User: A loop threonine on human nucleoredoxin-like protein 2 (NXNL2) sits among lysines and arginines. How does this antibody Fv meet it?

Target: MVDILGERHLVTCKGATVEAEAALQNKVVALYFAAARCAPSRDFTPLLCDFYTALVAEARRPAPFEVVFVSADGSSQEMLDFMRELHGAWLALPFHDPYRHELRKRYNVTAIPKLVIVKQNGEVITNKGRKQIRERGLACFQDWVEAADIFQNFSV

Starting Fv: VH: QVQLVQSGAEVKKPGSSVKVSCKASGGTFSSYAIHWVRQAPGQGLEWMGEIIPIFGTADYNQRFKGRVTITADESTSTAYMELSSLRSEDTAVYYCARDGEYYDYAFDIWGQGTLVTVSS VL: DIVMTQTPLSLSVTPGQPASISCRSSQSLLWSDGETYLHWYLQKPGQSPQLLIYEVSNRFSGVPDRFSGSGSGTDFTLKISRVEAEDVGVYYCMQSTEWPYTFGQGTKLEIK

Modelled complex:
């Protein structure tokens, strides 16, 4: 994610800060636009958590996959509570980072939840990540990693 | 199931303003963009702008720059479009419409339209 | 702005006969995600527009299968295999690939 998140910092649900480049290098990145007060976001987030966990946490060889939450919450506390309640062990843009708004415009996000799958250079692999996960489950990741041109062994 | 119900017809004088409301019922309001489209008598459709209520941001067709304001009130599930400095050319039916992720920037639900007549 | 040009602007069709409406855009409607955001609407007399076809070729819920869409890049077509009396109205193509969203001029379909 050098081109679109390169020198920025990301946060975990526990508030720890990580460098975006180090955390996202050589991975398929999913930009997750959502909010706690949005019922469809609350319905989808557990499904995304299961998807992420199967690929990254429970796999024999973790897949090169990361999620970056781009919050539309009204406060830092709402964002953090949402992450702790329903999210997987992925990353987020800090609540106070105005780049959250730039990403929404860059990827033309007109509704949430939205899951945009991107290459390292920020090019869109698909803006229908939510639909693909619902319809195909883990199988859709094979297409994403192939489109991203990332050469890595992993098990699903 | 979801319906968009607009405010009633209005007659306005040149130079005044009009504010049209669009109330959503039977579904989710805040997480989907509400668009405004107008149609002058016997003419085609013209996109005016959009608001995404949960983001609180509006985007406008530059053709209407400085004259149109689009807002939303999540507590009442209502979007508003205000057009100022009205001219006779602004006589039109004004529609609100909703898009959603599943139809990818297509307007799946339309309001009934609000006729605004600008006459001296 | 992307200019959308429809042809013909008016169509008079005998019931049961096919109809075809062309829509051309001034630049490609293919977005960087590999999708094409070209949609078709029907505005029946005295009514609001209603969605017929989204993303070039997908029929909206409840739209009869006599309606079909096709095309790519800058050239798109709406076809009605057998026109019925209820199909009268004005047909619009719309692009939502980039702001501002723009419509074609409309094609009025009448029964002769």
């Amino acid at each position: 994610m050098v081109d679109i998140l390169g020198e920025r910092h990301l946060v975990t649900c526990k508030g720890a800060t990580v460098e975006a480049e180090a955390a996202l290098q050589n991975k398929v990145v999913a930009l997750y636009f959502a909010a706690a007060r949005c019922a469809p976001s609350r319905d989808f987030t557990p499904l995304l958590c299961d998807f992420y966990t199967a690929l990254v946490a429970e796999a024999r060889r973790p897949a090169p996959f990361e999620v970056v939450f781009v919050s539309a919450d009204g406060s830092s506390q709402e964002m953090l509570d949402f992450m702790r309640e329903l999210h997987g062990a992925w990353l987020a843009l800090p609540f106070h980072d105005p780049y959250r708004h730039e990403l929404r415009k860059r990827y033309n996000v007109t509704a949430i939840p939205k899951l945009v799958i991107v290459k390292q250079n920020g090019e869109v692999i698909t803006n229908k990540g939510r639909k693909q996960i619902r319809e195909r489950g883990l199988a859709c990741f094979q297409d994403w990693v192939e489109a991203a041109d990332i050469f890595q062994n992993f098990s699903v | 199931q979801v319906q968009l119900v607009q405010s009633g017809a209005e007659v306005k004088k040149p130079g005044s303003s009009v504010k049209v409301s669009c109330k959503a019922s039977g579904g989710t309001f805040s997480s989907y963009a509400i668009h405004w489209v107008r149609q002058a008598p016997g003419q085609g459709l013209e996109w005016m702008g959009e608001i995404i209520p949960i983001f609180g941001t509006a985007d406008y067709n530059q053709r209407f720059k400085g004259r149109v304001t689009i807002t939303a009130d999540e507590s009442t599930s209502t979007a508003y479009m205000e057009l100022s400095s009205l001219r006779s050319e602004d006589t039109a039916v004004y529609y609100c419409a909703r898009d959603g992720e599943y139809y990818d920037y297509a307007f799946d639900i339309w309001g009934q339209g609000t006729l605004v007549t600008v006459s001296s | 702005d992307i200019v959308m040009t429809q042809t013909p602007l008016s169509l008079s069709v005998t019931p049961g006969q096919p109809a075809s409406i062309s829509c051309r855009s001034s630049q490609s409607l293919l977005w960087s995600d590999g999708e094409t955001y070209l949609h078709w609407y029907l505005q029946k007399p005295g009514q609001s527009p209603q969605l017929l076809i989204y993303e070039v070729s997908n029929r909206f819920s409840g739209v009869p299968d006599r309606f079909s869409g096709s095309g790519s890049g800058t050239d798109f077509t709406l076809k009605i295999s057998r026109v019925e009396a209820e199909d009268v109205g004005v047909y619009y193509c719309m692009q939502s690939t980039e702001w501002p969203y723009t419509f074609g001029q409309g094609t009025k379909l009448e029964i002769k």

Advisor: All structures and binding effects here are computed, not measured. Numbering is sequential along each chain; HC and LC mark the antibody's heavy and light chains, and unmarked residues are the target's.

That threonine, Thr110, forms a backbone hydrogen bond with HC Ala33 and touches HC Ile52 and HC Tyr105. HC Ile54 and HC Phe55 cover Ile112, while antibody carboxylates pair with Arg37, Lys105, Lys114, Lys128 and Arg130.

User: With HC Ile54Asp + HC Glu101Ile + LC Asp33His + LC Tyr101Ser, is binding tightened or loosened?

Advisor: Loosened, by the look of the prediction. The substitutions remove the isoleucine covering Ile112, the salt bridge to Arg130 and the aspartate bonded to Asn127; LC Tyr101 only grazes Thr110. Any of these changes could matter, but the mutant has no reliable pose to tell them apart.

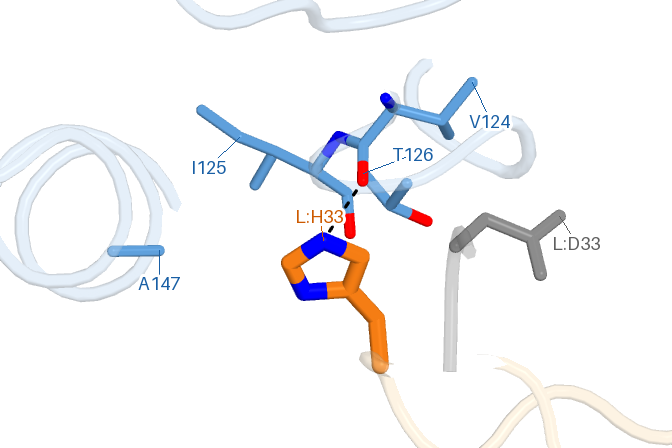
LC Asp33His near Val124 and Thr126, with the old binder overlaid on the new pose, the old side chain gray, the new orange and target residues blue. Dashes in these pictures mark polar contacts in a single prediction; a bond that most other predictions lack is treated as absent in the text.

User: Compared with the running best, does HC Gly100Pro + LC Trp31Tyr + LC Glu35Tyr improve binding?

Advisor: No, predicted binding declines. Of the original residues, only LC Glu35 has a steady contact, against Lys128. Losing an acid beside a lysine may hurt, as may stiffening the loop with proline, though the new pose is uncertain.

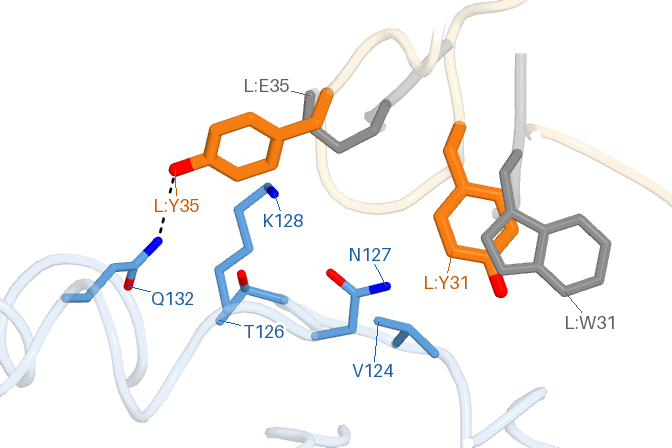
LC Glu35Tyr + LC Trp31Tyr with Val124, Asn127 and Lys128.

User: Is HC Gly100Ser + LC Trp31Tyr worth pursuing for binding?

Advisor: No, it is predicted to bind worse. Neither original residue holds the target steadily and the mutant cannot be placed with confidence, so contacts offer no explanation.

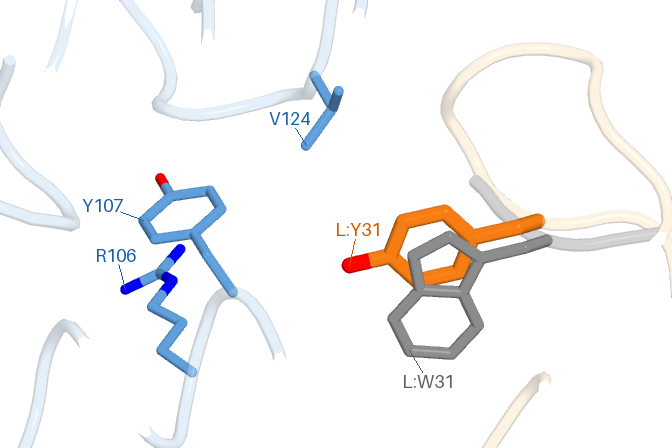
LC Trp31Tyr with Arg106, Tyr107 and Val124.

User: Does HC Tyr32Trp + LC Trp31Tyr tighten or loosen binding?

Advisor: It loosens it, as modelled, leaving the starting Fv as the running best. HC Tyr32 rests against Ala111, where a bulkier indole might fit poorly. Without a dependable pose, that remains a guess.

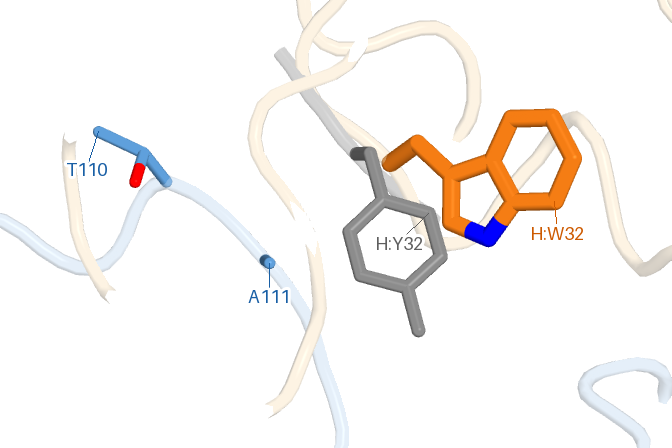
HC Tyr32Trp with Thr110 and Ala111.

User: Does HC Gly56Asp + HC Gly100Ser + HC Asp104Glu + LC Trp31Tyr improve on the running best?

Advisor: Yes, predicted binding improves, and all four carry forward. HC Asp104 bridges Lys114 and Lys128, whereas the longer glutamate keeps only Lys114. HC Ser100 brushes Ala111, and the other two make no lasting contact. Elsewhere, HC Asp59 gains a salt bridge to Arg104, HC Ile54 reaches Ala72 and HC Tyr105 bonds to Asn127. Since HC Gly100Ser + LC Trp31Tyr fares worse alone, one or both acidic substitutions probably make the difference.

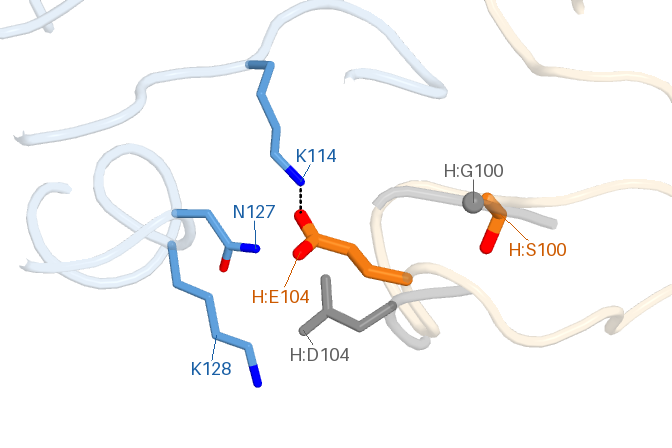
HC Asp104Glu + HC Gly100Ser with Lys114, Asn127 and Lys128.

User: Is HC Ile52Tyr + HC Ile54Tyr + HC Phe55Tyr + HC Asp59Gln worth pursuing?

Advisor: No, it is predicted to bind far worse. The original hydrophobic residues fit against Thr110, Ala72 and Ile112, and HC Asp59 pairs with Arg104 and Lys105. No trustworthy pose emerges, but three tyrosines may crowd this patch while glutamine forfeits the charge.

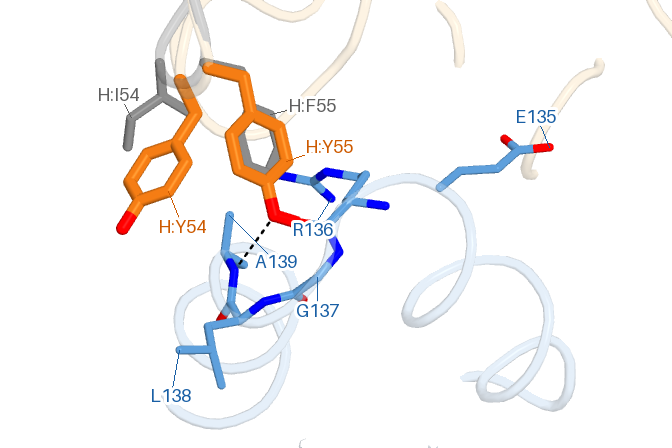
HC Phe55Tyr + HC Ile54Tyr near Glu135, Arg136 and Leu138, with the old binder overlaid on the new pose.

User: With HC Ile54Leu + HC Asp59Gln + HC Glu104His + LC Asp33Trp, is binding tightened or loosened?

Advisor: Greatly loosened, the prediction suggests. Three acids disappear: the partners of Arg104 and Lys105, of Lys114, and of Asn127. Leucine also reshapes the side chain covering Ile112. The pose is unresolved, but shedding so much negative charge plausibly suits this basic surface badly.

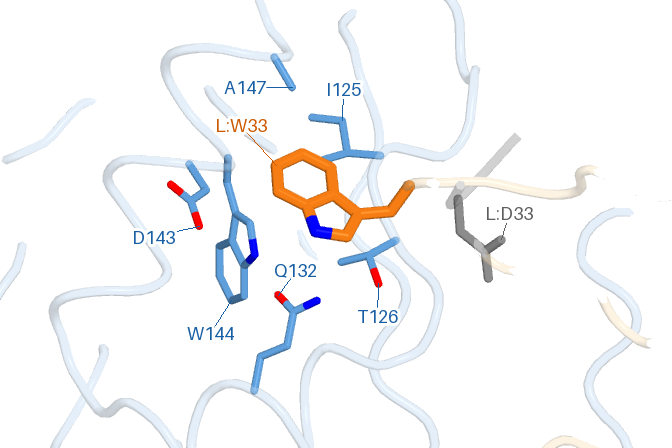
LC Asp33Trp near Thr126, Gln132 and Trp144, with the old binder overlaid on the new pose.

User: Against the running best, does HC Asp56Gly + HC Tyr102Glu + HC Tyr103Ser + HC Glu104Asp improve binding?

Advisor: Yes, predicted binding improves slightly, and all four are kept, two being reversions. The restored HC Asp104 pairs with Lys128 instead of Lys114, and HC Glu101 leaves Arg130. The other three positions lack stable contacts before and after, so the gain has no clear structural cause.

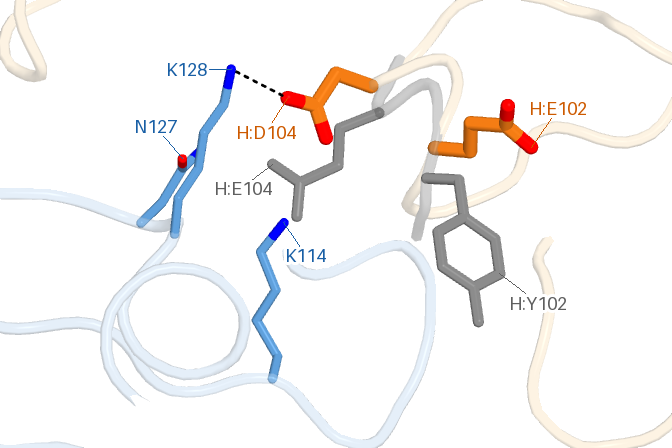
HC Glu104Asp + HC Tyr102Glu with Lys114, Asn127 and Lys128.

User: Is HC Tyr32Phe + HC Glu102Asp + HC Ser103Tyr worth pursuing?

Advisor: Not for binding; the prediction is about unchanged, and the running best stands. HC Phe32 meets Ala111 as tyrosine does, suggesting the hydroxyl is dispensable. HC Asp102 gains a salt bridge to Arg130, but LC Asp33 loses its packing against Val124, and HC Tyr103 finds no steady partner.

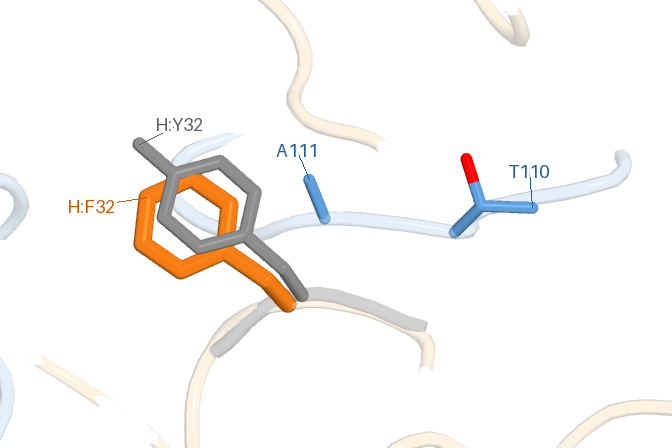
HC Tyr32Phe with Thr110 and Ala111.

User: Does HC Tyr105Trp + LC Trp99Tyr tighten or loosen binding?

Advisor: It tightens it greatly in the prediction, and both carry forward. HC Trp105 keeps the tyrosine's hydrogen bond to the Asn108 backbone and its packing against Asn108 and Thr110, while giving up bonds to Lys114 and Asn127. LC Tyr99 settles against Asn108, which the tryptophan only skims. Better packing around this loop may outweigh the lost polar contacts, which include the salt bridges of HC Asp59.

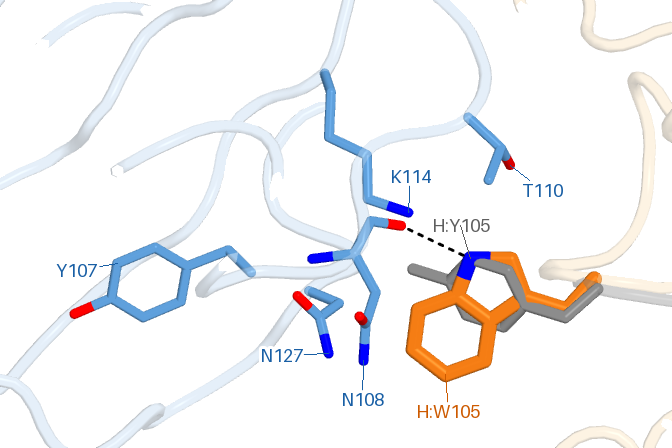
HC Tyr105Trp with Asn108, Thr110, Lys114 and Asn127.

User: Does HC Glu101Gly + LC Tyr99Trp improve on the running best?

Advisor: Yes, computed binding improves slightly, and both are kept. HC Glu101 has no steady partner by now, and glycine just grazes Ala111. LC Trp99 adds a hydrogen bond to its packing with Asn108, while HC Glu50 and HC Asp59 pair with Arg104. The previous gain survives this LC reversion, pointing to HC Trp105 as its likely source.

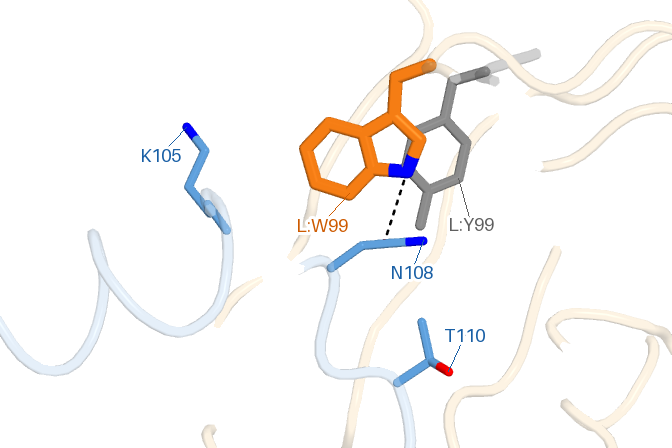
LC Tyr99Trp with Lys105, Asn108 and Thr110.

User: Is HC Ile54Val + HC Phe55Trp worth pursuing?

Advisor: Not for binding, which is predicted to stay level, so neither is kept. HC Trp55 extends the phenylalanine's contacts to Phe33, Ser71, Arg100 and His101, and HC Val54 still covers Arg37 and Ile112. However, HC Ser31 and HC Tyr32 lose their packing against Ile112 and Ala111, perhaps cancelling the gains.

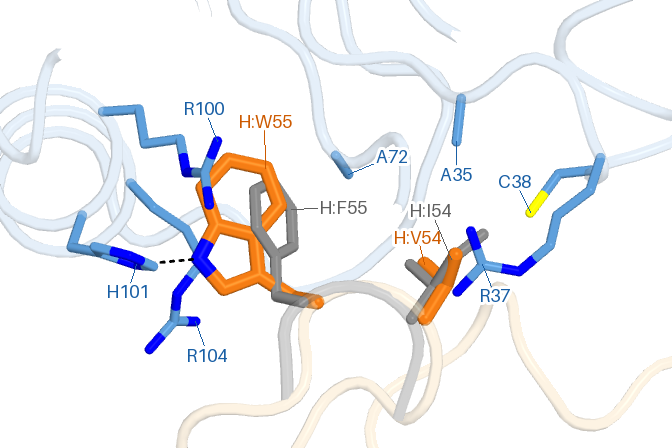
HC Phe55Trp + HC Ile54Val with Arg37, Ala72, His101 and Arg104.

User: With LC Tyr31Trp + LC Glu55Trp, is binding tightened or loosened?

Advisor: Sharply loosened, as modelled. LC Trp31 keeps the contact with Val124 and adds Asn127, but LC Trp55 merely leans on Lys128 where glutamate forms a salt bridge. That lost charge pair is the likelier cause, although the two substitutions are not separated.

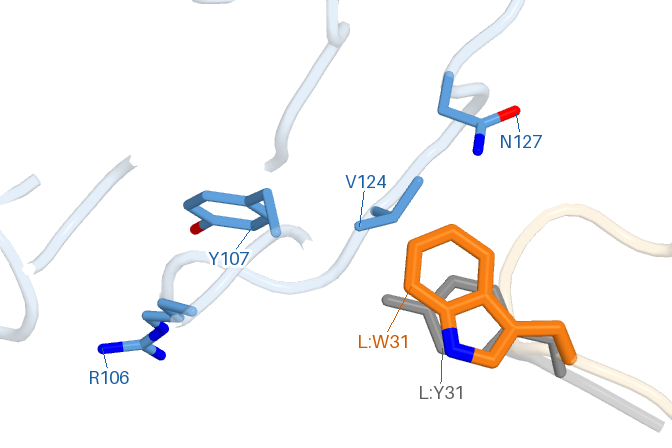
LC Tyr31Trp with Tyr107, Val124 and Asn127.

User: Compared with the running best, does HC Gly27Tyr + HC Thr57Glu improve binding?

Advisor: Yes, predicted binding improves, and both carry forward. HC Thr57 offers Arg104 a hydrogen bond; the longer, charged glutamate forms a salt bridge with it and also bonds to His101. That seems the likelier contribution. HC Tyr27, like the glycine, has no steady contact, but it could act indirectly, since neighbouring HC Thr28 now meets Pro40.

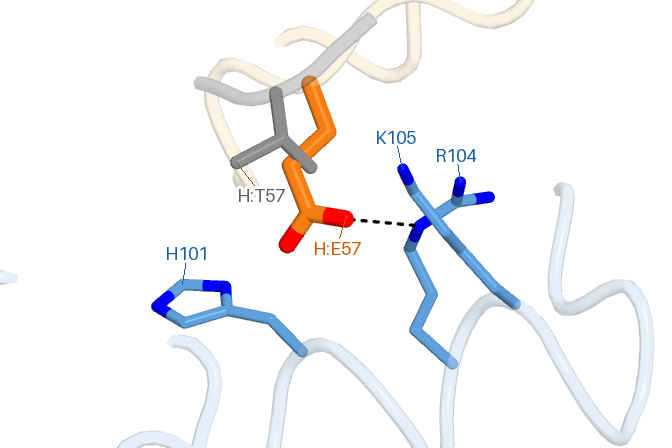
HC Thr57Glu with His101, Arg104 and Lys105.

User: Is HC Phe55Trp alone worth pursuing?

Advisor: Not for binding; the prediction is essentially unchanged, and the running best stays. The indole reaches Phe33, Arg100 and His101 but leaves Ile112. HC Glu57 also loses its bond to His101 while pairing with Lys105, so this looks like an even trade.

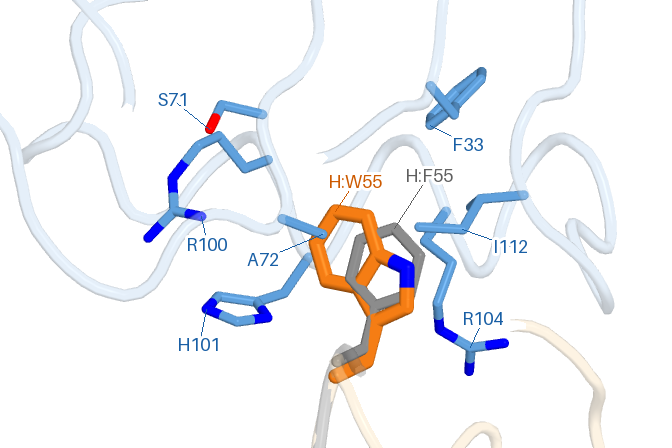
HC Phe55Trp with Phe33, Arg100, His101 and Ile112.

User: Does HC Thr28Asp + HC Phe55Trp tighten or loosen binding?

Advisor: It tightens it slightly, by the look of the prediction, and both are kept. HC Thr28 touches Cys38 and Pro40; aspartate keeps Pro40 and hydrogen-bonds to the Ala39 backbone, a natural role for a short carboxylate. HC Trp55 makes the same contacts as it does alone, so the aspartate probably supplies the edge.

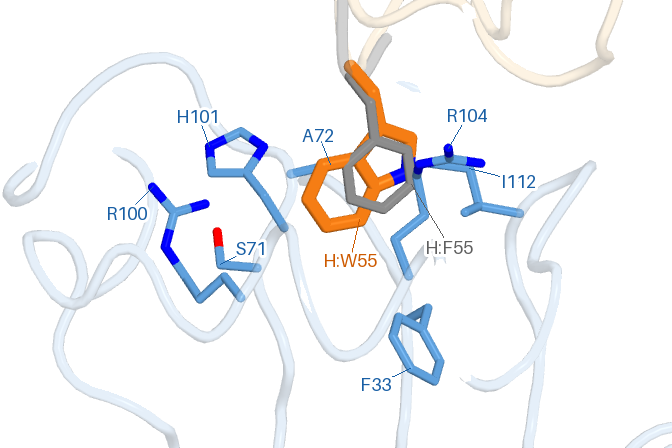
HC Phe55Trp with Phe33, Ala72, His101 and Arg104.

User: Which design comes out best overall?

Advisor: That mutant, which is predicted to bind far better than the start: VH: QVQLVQSGAEVKKPGSSVKVSCKASGYDFSSYAIHWVRQAPGQGLEWMGEIIPIWGEADYNQRFKGRVTITADESTSTAYMELSSLRSEDTAVYYCARDSGESDWAFDIWGQGTLVTVSS VL: DIVMTQTPLSLSVTPGQPASISCRSSQSLLYSDGETYLHWYLQKPGQSPQLLIYEVSNRFSGVPDRFSGSGSGTDFTLKISRVEAEDVGVYYCMQSTEWPYTFGQGTKLEIK

It carries HC Gly27Tyr + HC Thr28Asp + HC Phe55Trp + HC Thr57Glu + HC Gly100Ser + HC Glu101Gly + HC Tyr102Glu + HC Tyr103Ser + HC Tyr105Trp + LC Trp31Tyr.

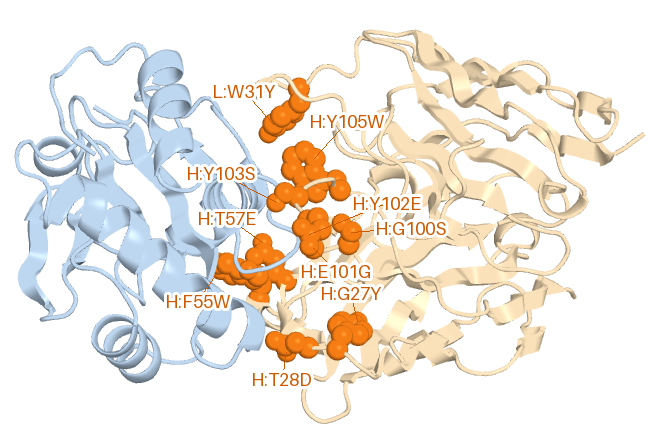
The whole final complex, with the target pale blue, the binder pale orange and side chains that differ from the start as orange spheres.

User: What does this target want from a binder?

Advisor: The predictions favor a packed centre ringed by acids. In the centre, HC Ser31 and HC Ala33 make backbone hydrogen bonds with Ile112 and Thr110, while tryptophan at HC 105 covers Asn108 and Thr110 beside an aromatic residue at LC 99. Branched hydrophobic side chains suit HC 52 and HC 54, and phenylalanine and tryptophan serve about equally at HC 55.

Around the rim, they favor carboxylates at HC 57 and HC 59 for the Arg104 and Lys105 patch, LC 55 for Lys128, LC 33 for Asn127 and, more modestly, HC 28 for the Ala39 backbone. The final model also pairs HC Glu74 with Arg37, and HC Glu102 with Arg130 and Arg134.

They disfavor filling HC 52, HC 54 and HC 55 with tyrosines or trading paired acids for bulky neutral residues, though both lessons come from combined substitutions. Extra contacts bring little predicted benefit when they displace existing ones.